# Recognition of a DUF2147 domain-containing protein by a nanobody

The target was a DUF2147 domain-containing protein.

Target sequence: MKAVSILVLLLATFTLQAQDIFGKWKTIDDNTGKPRSVVEIYEKDGKAYGKILKLFREPGEDPDPICDECTDYRKNQRVIGMTIITDMVRDGDEWEDGEILDPENGKVYDCKLWVEDGKLKVRGYVAFFFRTQTWLPYTGE

Starting nanobody, numbered sequentially along the chain: QVQLQESGGGLVQPGGSLRLSCAASGSISSKYSRGWYRQPPGKQREWVATILSGGLTLYADSVKGRFAISRDNAKNTVYLQMNDLKPEDTAVYYCNAKRRNKHSWGQGTQVTVSS

Backbone model:
């Protein structure tokens, strides 16, 4: 008698999908490699926006800072809860034509966003130059 | 350069309403945000409301639920509907247009809330 083993193959239909820019992202300080904040990117009326949900504070730092260097509606407002990415417009797999604020110096830059290898690329423009940061998926606290 | 002109200020009783207008002239692109600030007597200018270029509206806590900012793109005009006015809303109201780090300001319109 030949034993017939029935193998029940449980197929996890986990398809690798291109991730859009929406969700929670951990921002990383380029100089120290340490996390700085959590930013949530969301869509409203066909535009994308980004809001700071959380700051990663070192001992002795202000746990609830304000943007005292800002020059617009964000001046002297709490950084936690602040909208720092505004008015982004979809262009294919990228988002552009919007702005990003650096709440540490109060400066606003033109912005481009895209996802590459499951990481968010955030490009800010300064005159003729640009700088691209990489933000990581945030899955917890 | 963008030029801004406020109108609609005046004297109103507590609990009353006013609608401020801010007409823009010159080259104003779709990327400008528009807003309202106010300067109460003897105090520094403070933010009131903003409408971002994409249409998102934002309000200072002191006016949330009472004031509404809106925009008419055909007229290059933003409005501030002010309801349930209180004496502490007394100020010179300035409209603002902003692109990146550059601001344009109107000359201001007086709003006085008094018996």

All structures were modelled, and the effects on binding are computed estimates that have not been tested experimentally.

## CDR2 and the neighbouring loops

The first mutant combined Leu52Lys in CDR2 with Arg100Gly in CDR3. Leu52 had rested against target Tyr73 and Thr86, while Arg100 had made a salt bridge to target Asp110 and a backbone hydrogen bond to Glu99. The pair yielded a binder predicted to grip the target far less firmly than the starting design, which remained the current lead. Lys52 kept the leucine's contacts and paired with target Asp87, but binder Ser53 lost its backbone bond to that aspartate, and Gly100 retained only the bond to Glu99. The new charge pair may have disturbed CDR2, although neither substitution was tested alone.

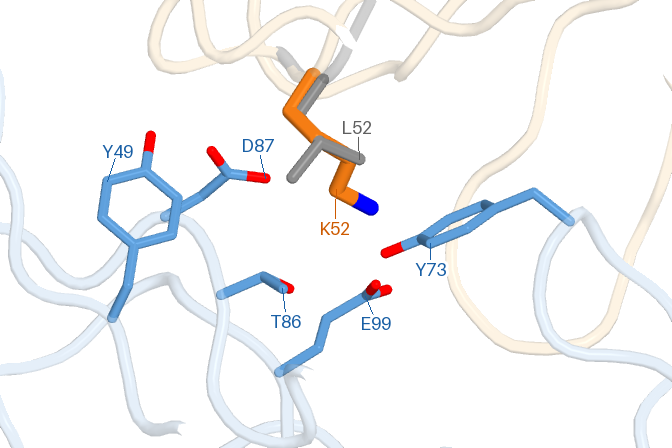
Leu52Lys near target Tyr73, Thr86 and Asp87, with the old side chain in gray, the new one in orange and target residues in blue. Dashes in these pictures mark polar contacts in a single prediction; the text goes by what most predictions agree on, which may be fewer bonds.

Leu52Tyr and Leu56Trp placed aromatic rings at the leucine touching target Tyr73 and Thr86 and at another lying against target Lys44 and Tyr49. This mutant was predicted to lose much of its affinity. It could not be placed reliably on the target, perhaps because one or both rings needed more room than the leucines had occupied.

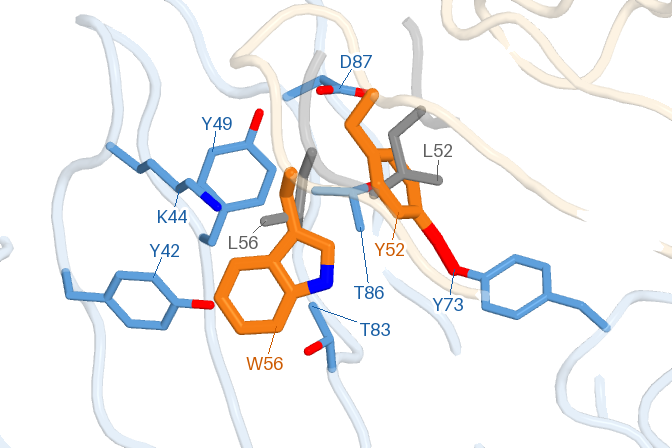
Leu52Tyr and Leu56Trp with target Lys44, Tyr49, Tyr73 and Thr86.

Ser29Thr altered a CDR1 residue that had no stable contact with the target. Modelled engagement persisted essentially unchanged, and the substitution was not kept. The threonine formed no lasting contact either, so its extra methyl group presumably had nothing to act on.

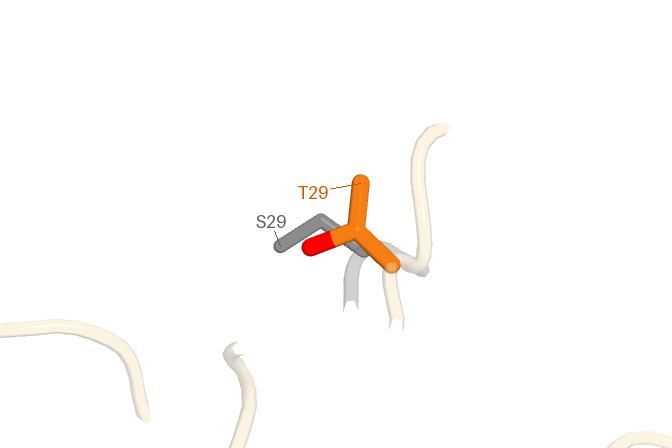
Ser29Thr, with no target residue near enough to be drawn.

Gly54Asp and Gly55Asp replaced adjacent CDR2 glycines. The backbone of Gly54 had hydrogen-bonded to target Asp87, and Gly55 had grazed target Tyr49. The pair was expected to weaken binding greatly, and no dependable bound arrangement emerged. Carboxylates so close to Asp87 could have been repelled, and the loop may also have needed backbone angles that glycine adopts most easily.

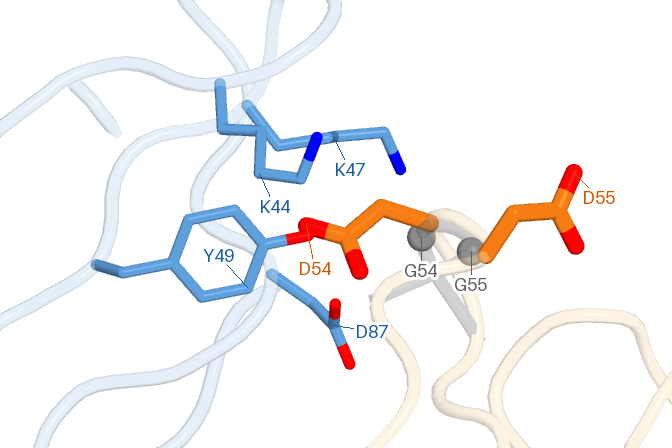
Gly54Asp and Gly55Asp, laid onto the earlier design's pose, near target Lys47, Tyr49 and Asp87.

Ser53Gly was paired with Arg100Lys. Ser53 had bonded to target Asp87 through both backbone and side chain, and Arg100 had engaged target Glu99 and Asp110. The resulting binder was predicted to hold the target more firmly and became the current lead. Gly53 kept the backbone bond, while Lys100 preserved the arginine's interactions and also settled against target Val108 and Asp110. Either that closer fit or a more relaxed CDR2 turn could have accounted for the gain.

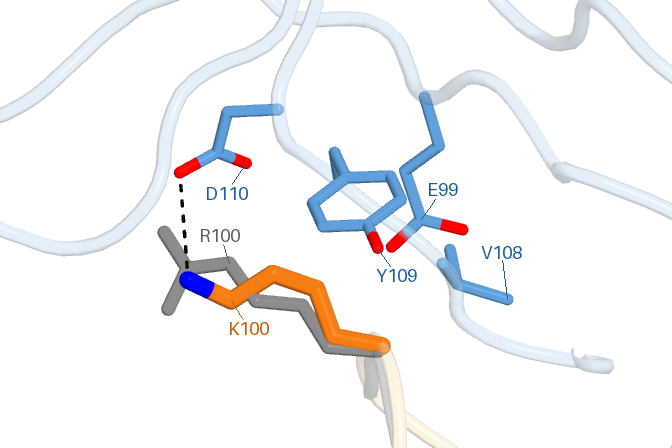
Arg100Lys beside target Glu99, Val108 and Asp110.

On this background, Gly55Ala and Leu56Val changed the glycine that had skimmed target Tyr49 and the leucine that had met Lys44 and Tyr49. The mutant was predicted to keep about the affinity of the current lead and was not carried forward. Val56 reached both of the leucine's partners, and Ala55 brushed target Asp45. Binder Gly54 gained a backbone bond to target Tyr49 and binder Lys100 a contact with target Glu99, while binder Leu52 parted from target Thr86. These shifts may have cancelled out.

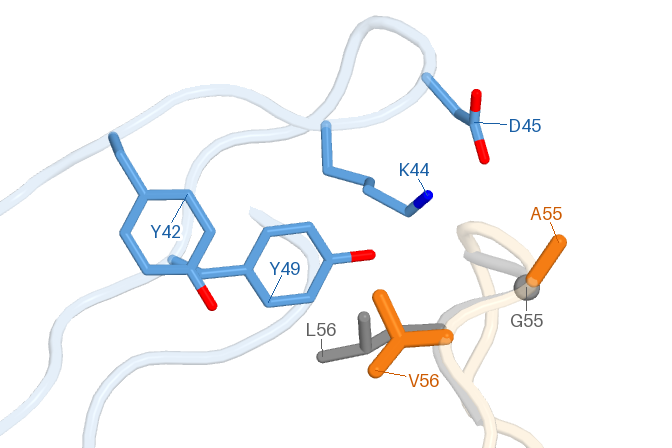
Leu56Val and Gly55Ala with target Lys44, Asp45 and Tyr49.

## The target's Tyr73 loop, the strand beside CDR3 and the periphery

Thr50Phe and Lys98Val both faced one target loop. Thr50 had touched Tyr73 there, and Lys98 had formed a salt bridge with Asp72 while lying near the like-charged Arg74. Predicted engagement waned. Phe50 still met Tyr73, but Val98 made no lasting contact. Binder Lys100 lost its backbone bond to target Glu99, although binder Asn101 gained bonds to target Thr71 and Gly106. Losing the salt bridge plausibly outweighed any relief from repulsion, though the bulk of Phe50 could also have contributed.

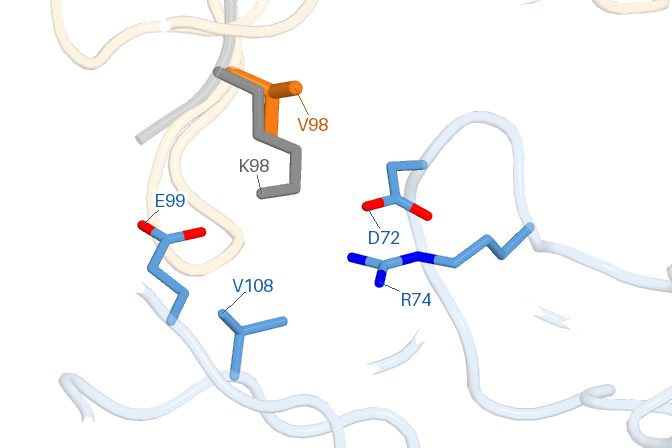
Lys98Val near target Asp72, Arg74, Glu99 and Val108.

Leu52Ser shortened the side chain lying against target Tyr73 and Thr86, and Asn101Asp put a charge on one that had hydrogen-bonded to the backbone of target Val108. Together they were expected to weaken binding severely. Ser52 bonded to target Asp87 but gave up the leucine's packing. Asp101 had no stable partner, and binder Lys100 lost its bond to target Glu99 and its contact with Val108. Both changes offered a likely cost, since serine buries little nonpolar surface and aspartate lacks the amide's hydrogen-bond donor.

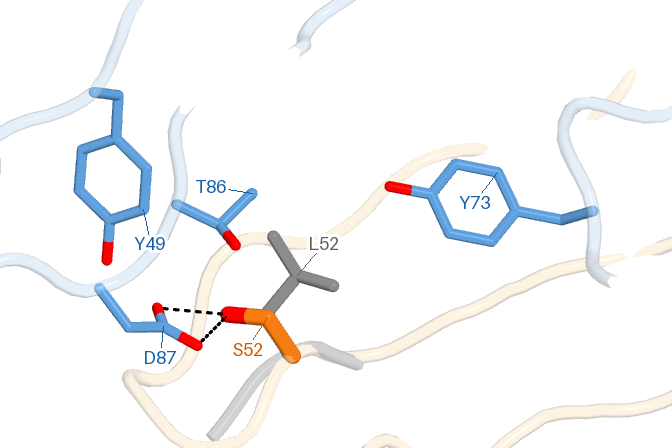
Leu52Ser with target Tyr73, Thr86 and Asp87.

Tyr32His changed a CDR1 residue with no settled target contact, and Lys100Gly removed the side chain that had touched target Val108 and paired with Asp110. They yielded a binder with a firmer predicted grip, which became the current lead. His32 also lacked a steady partner, and Gly100 kept the backbone bond to target Glu99. Binder Arg99 now lay against Glu99 and bonded to the backbone of target Asp97, whereas framework Tyr37 lost its bond to the backbone of target Tyr73. Glycine may have let CDR3 seat Arg99 better, though an indirect effect of His32 could not be excluded. The tolerance of Gly100 here suggested that Lys52 had been the first mutant's main liability.

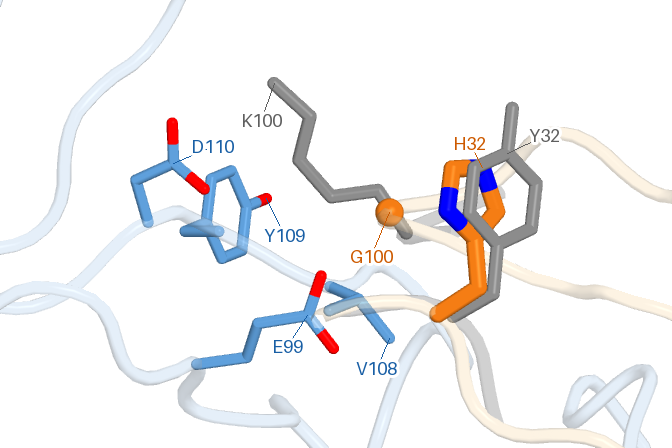
Lys100Gly and Tyr32His, with target Glu99, Val108 and Asp110.

Ile28Val trimmed another CDR1 residue without a persistent target contact. The mutant roughly kept the predicted affinity of the current lead and was not adopted. Val28 likewise had no regular partner, which probably explained the indifference.

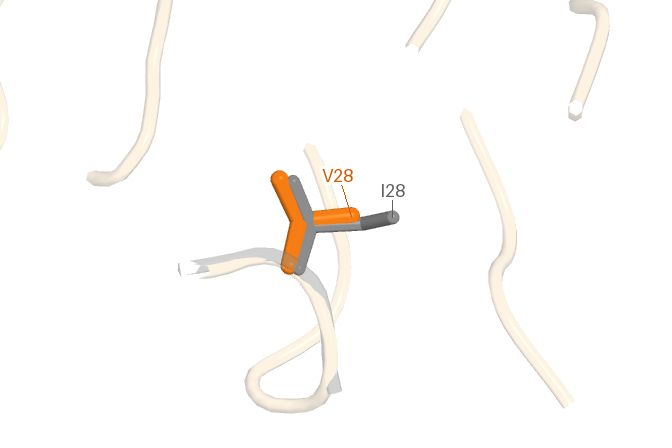
Ile28Val, with no target residue within drawing distance.

Thr50Ser removed a methyl group from a side chain resting against target Tyr73. Computed engagement stayed about the same, and threonine was retained. Ser50 only grazed the ring, which implied that this contact contributed little.

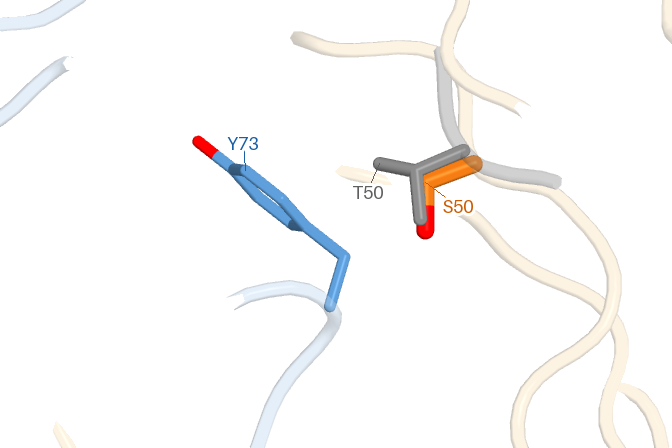
Thr50Ser beside target Tyr73.

## The CDR2 turn at target Asp87

Gly54Met and Leu56Met replaced the glycine bonded to target Asp87 and the leucine adjoining target Lys44 and Tyr49. They were expected to weaken binding sharply. Met56 preserved the leucine's contacts, whereas Met54 leaned on target Lys47 and Asp87 without making the backbone bond. Position 54 was therefore the likelier source of the loss.

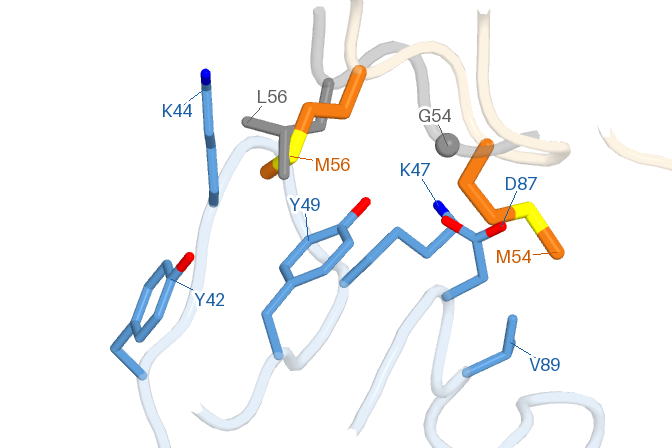
Gly54Met and Leu56Met among target Lys44, Lys47, Tyr49 and Asp87.

Gly54Asn changed only the glycine, with its backbone bond to target Asp87. The resulting binder was predicted to grip far less firmly. Asn54 touched and hydrogen-bonded to target Tyr49 instead, while binder Leu56 lost contact with that tyrosine and binder Leu52 with target Thr86. Even an uncharged side chain here seemed enough to unseat the loop.

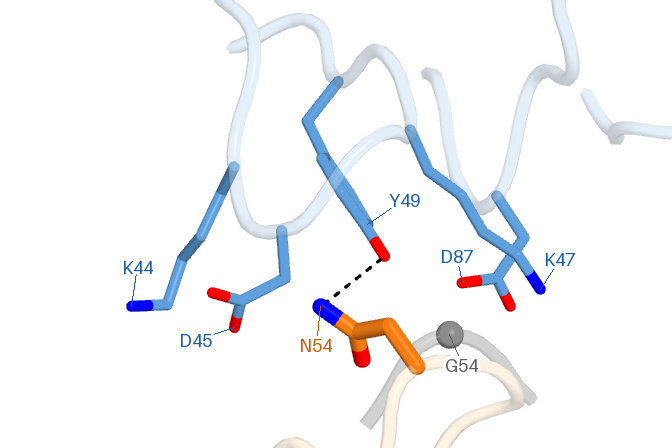
Gly54Asn near target Lys47, Tyr49 and Asp87.

Gly54His altered the same partner of target Asp87, together with Leu58Ser at a residue that had lain against target Tyr73. The mutant was predicted to lose a great deal of affinity. No trustworthy model of the complex was available to apportion the loss, but it was consistent with a need for glycine at position 54.

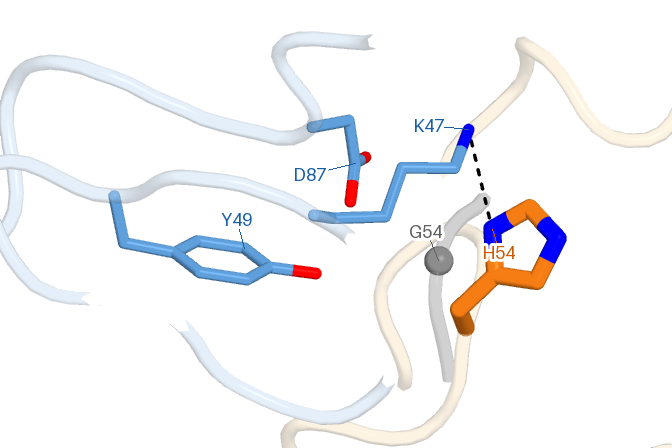
Gly54His with target Lys47, Tyr49 and Asp87.

Gly54Asp, again facing target Asp87, was next combined with His103Tyr. His103 had hydrogen-bonded to the side chain and backbone of target Thr71 and nestled against Thr71 and Asp72. Modelled engagement fell steeply, and the binder's position became uncertain. Losing Gly54 could have sufficed, so the result said little about Tyr103.

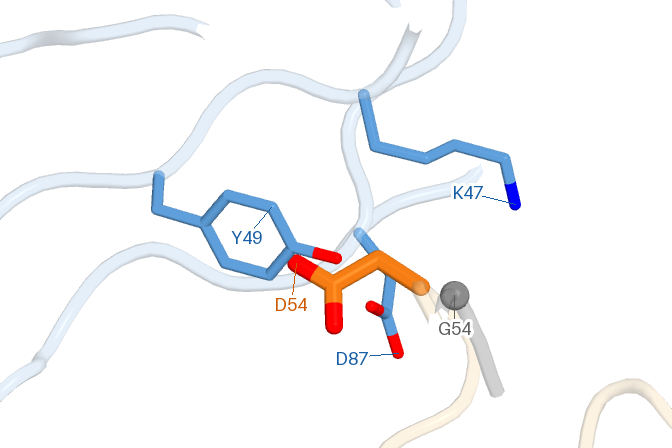
Gly54Asp, laid onto the earlier design's pose, beside target Lys47, Tyr49 and Asp87.

Gly53Leu enlarged the other glycine whose backbone had bonded to target Asp87. It was expected to weaken binding greatly. Leu53 kept that bond and contacted target Lys47 and Asp87, and binder Gly54 gained a backbone bond to target Tyr49. However, binder Leu52 left target Tyr73, and binder Lys31 lost its salt bridge to target Asp97. A position that had accommodated serine and glycine apparently could not take leucine without shifting the binder.

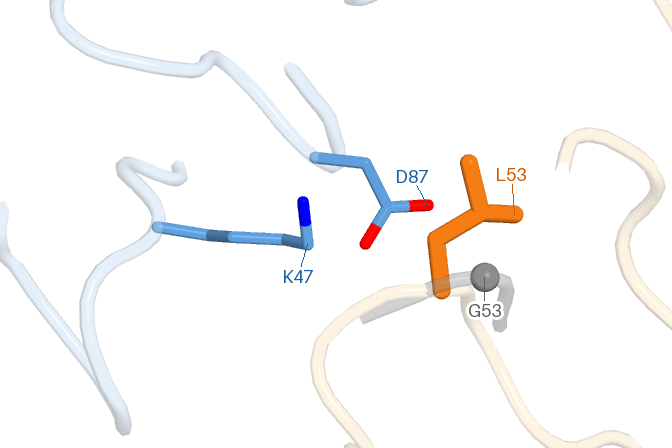
Gly53Leu near target Lys47 and Asp87.

## Binder position 58 and the ring of target Tyr73

Leu58Phe exchanged an aliphatic neighbour of target Tyr73 for an aromatic one. It yielded a binder predicted to grip more firmly, and this became the current lead. Phe58 touched the same tyrosine, so the contacts alone did not explain the gain. A broader, flatter surface against the ring was a plausible cause.

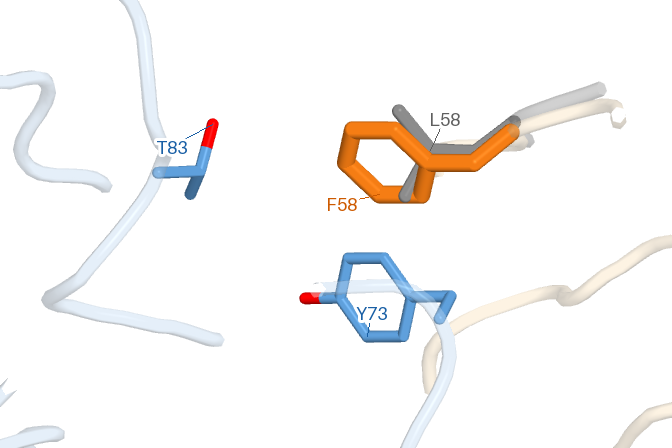
Leu58Phe with target Tyr73 and Thr83.

Phe58Arg replaced that aromatic partner of target Tyr73 with a flexible cation. The mutant was predicted to lose affinity, and phenylalanine was kept. Arg58 still lay against the tyrosine, but binder His103 lost contact with target Asp72. Although arginine can stack on aromatic rings, the cost of ordering and partly desolvating it may have exceeded the return.

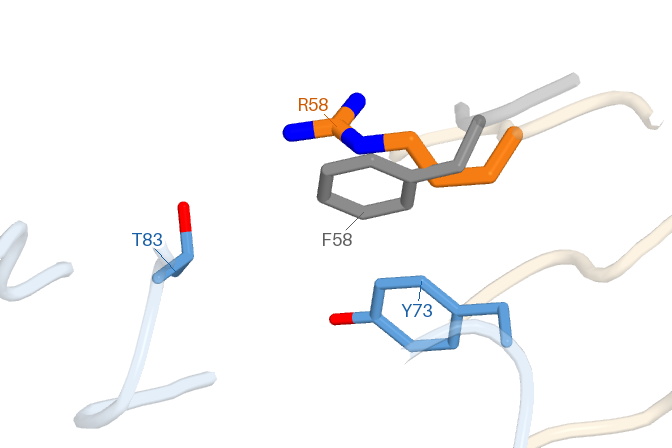
Phe58Arg with target Tyr73 and Thr83.

## The interface as a whole

The best design was the Leu58Phe mutant, which differed from the start by Tyr32His, Ser53Gly, Leu58Phe and Arg100Gly. It was predicted to bind far better than the starting nanobody, and its interface was modelled with confidence.

Final sequence: QVQLQESGGGLVQPGGSLRLSCAASGSISSKHSRGWYRQPPGKQREWVATILGGGLTFYADSVKGRFAISRDNAKNTVYLQMNDLKPEDTAVYYCNAKRGNKHSWGQGTQVTVSS

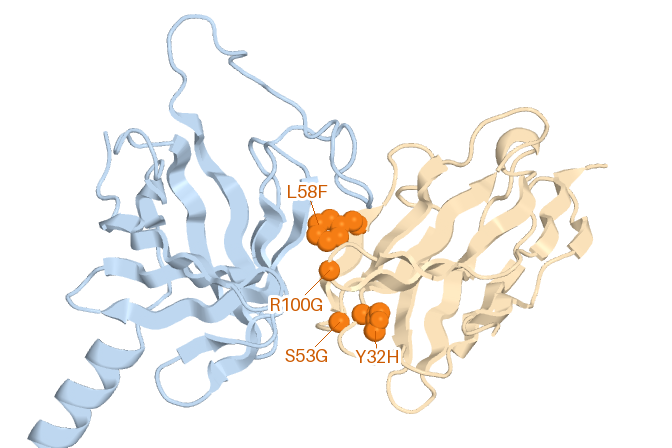
The whole final complex, with the target in pale blue, the binder in pale orange and side chains that differ from the start as orange spheres.

The predictions favoured a binder that met target Asp87 with the backbone of a compact CDR2 turn, with glycine at position 54 and a small residue at 53. Around target Tyr73 they favoured nonpolar side chains, namely leucine at 52 and phenylalanine at 58, alongside framework Trp47. Threonine or serine served at binder position 50, and leucine or valine at 56 covered target Lys44 and Tyr49.

Elsewhere, the favoured design matched acidic target residues with basic ones: binder Lys31 with Asp97, Lys98 with Asp72, and Arg99 with Glu99 and Asp110. Binder Asn101 and His103 supplied hydrogen bonds to target Val108 and Thr71, while position 100 needed only its backbone. The predictions argued against side chains at 54, bulk at 53 and arginine at 58. Less directly, because the evidence came from paired substitutions, they also discouraged replacing Leu52, Lys98 or Asn101.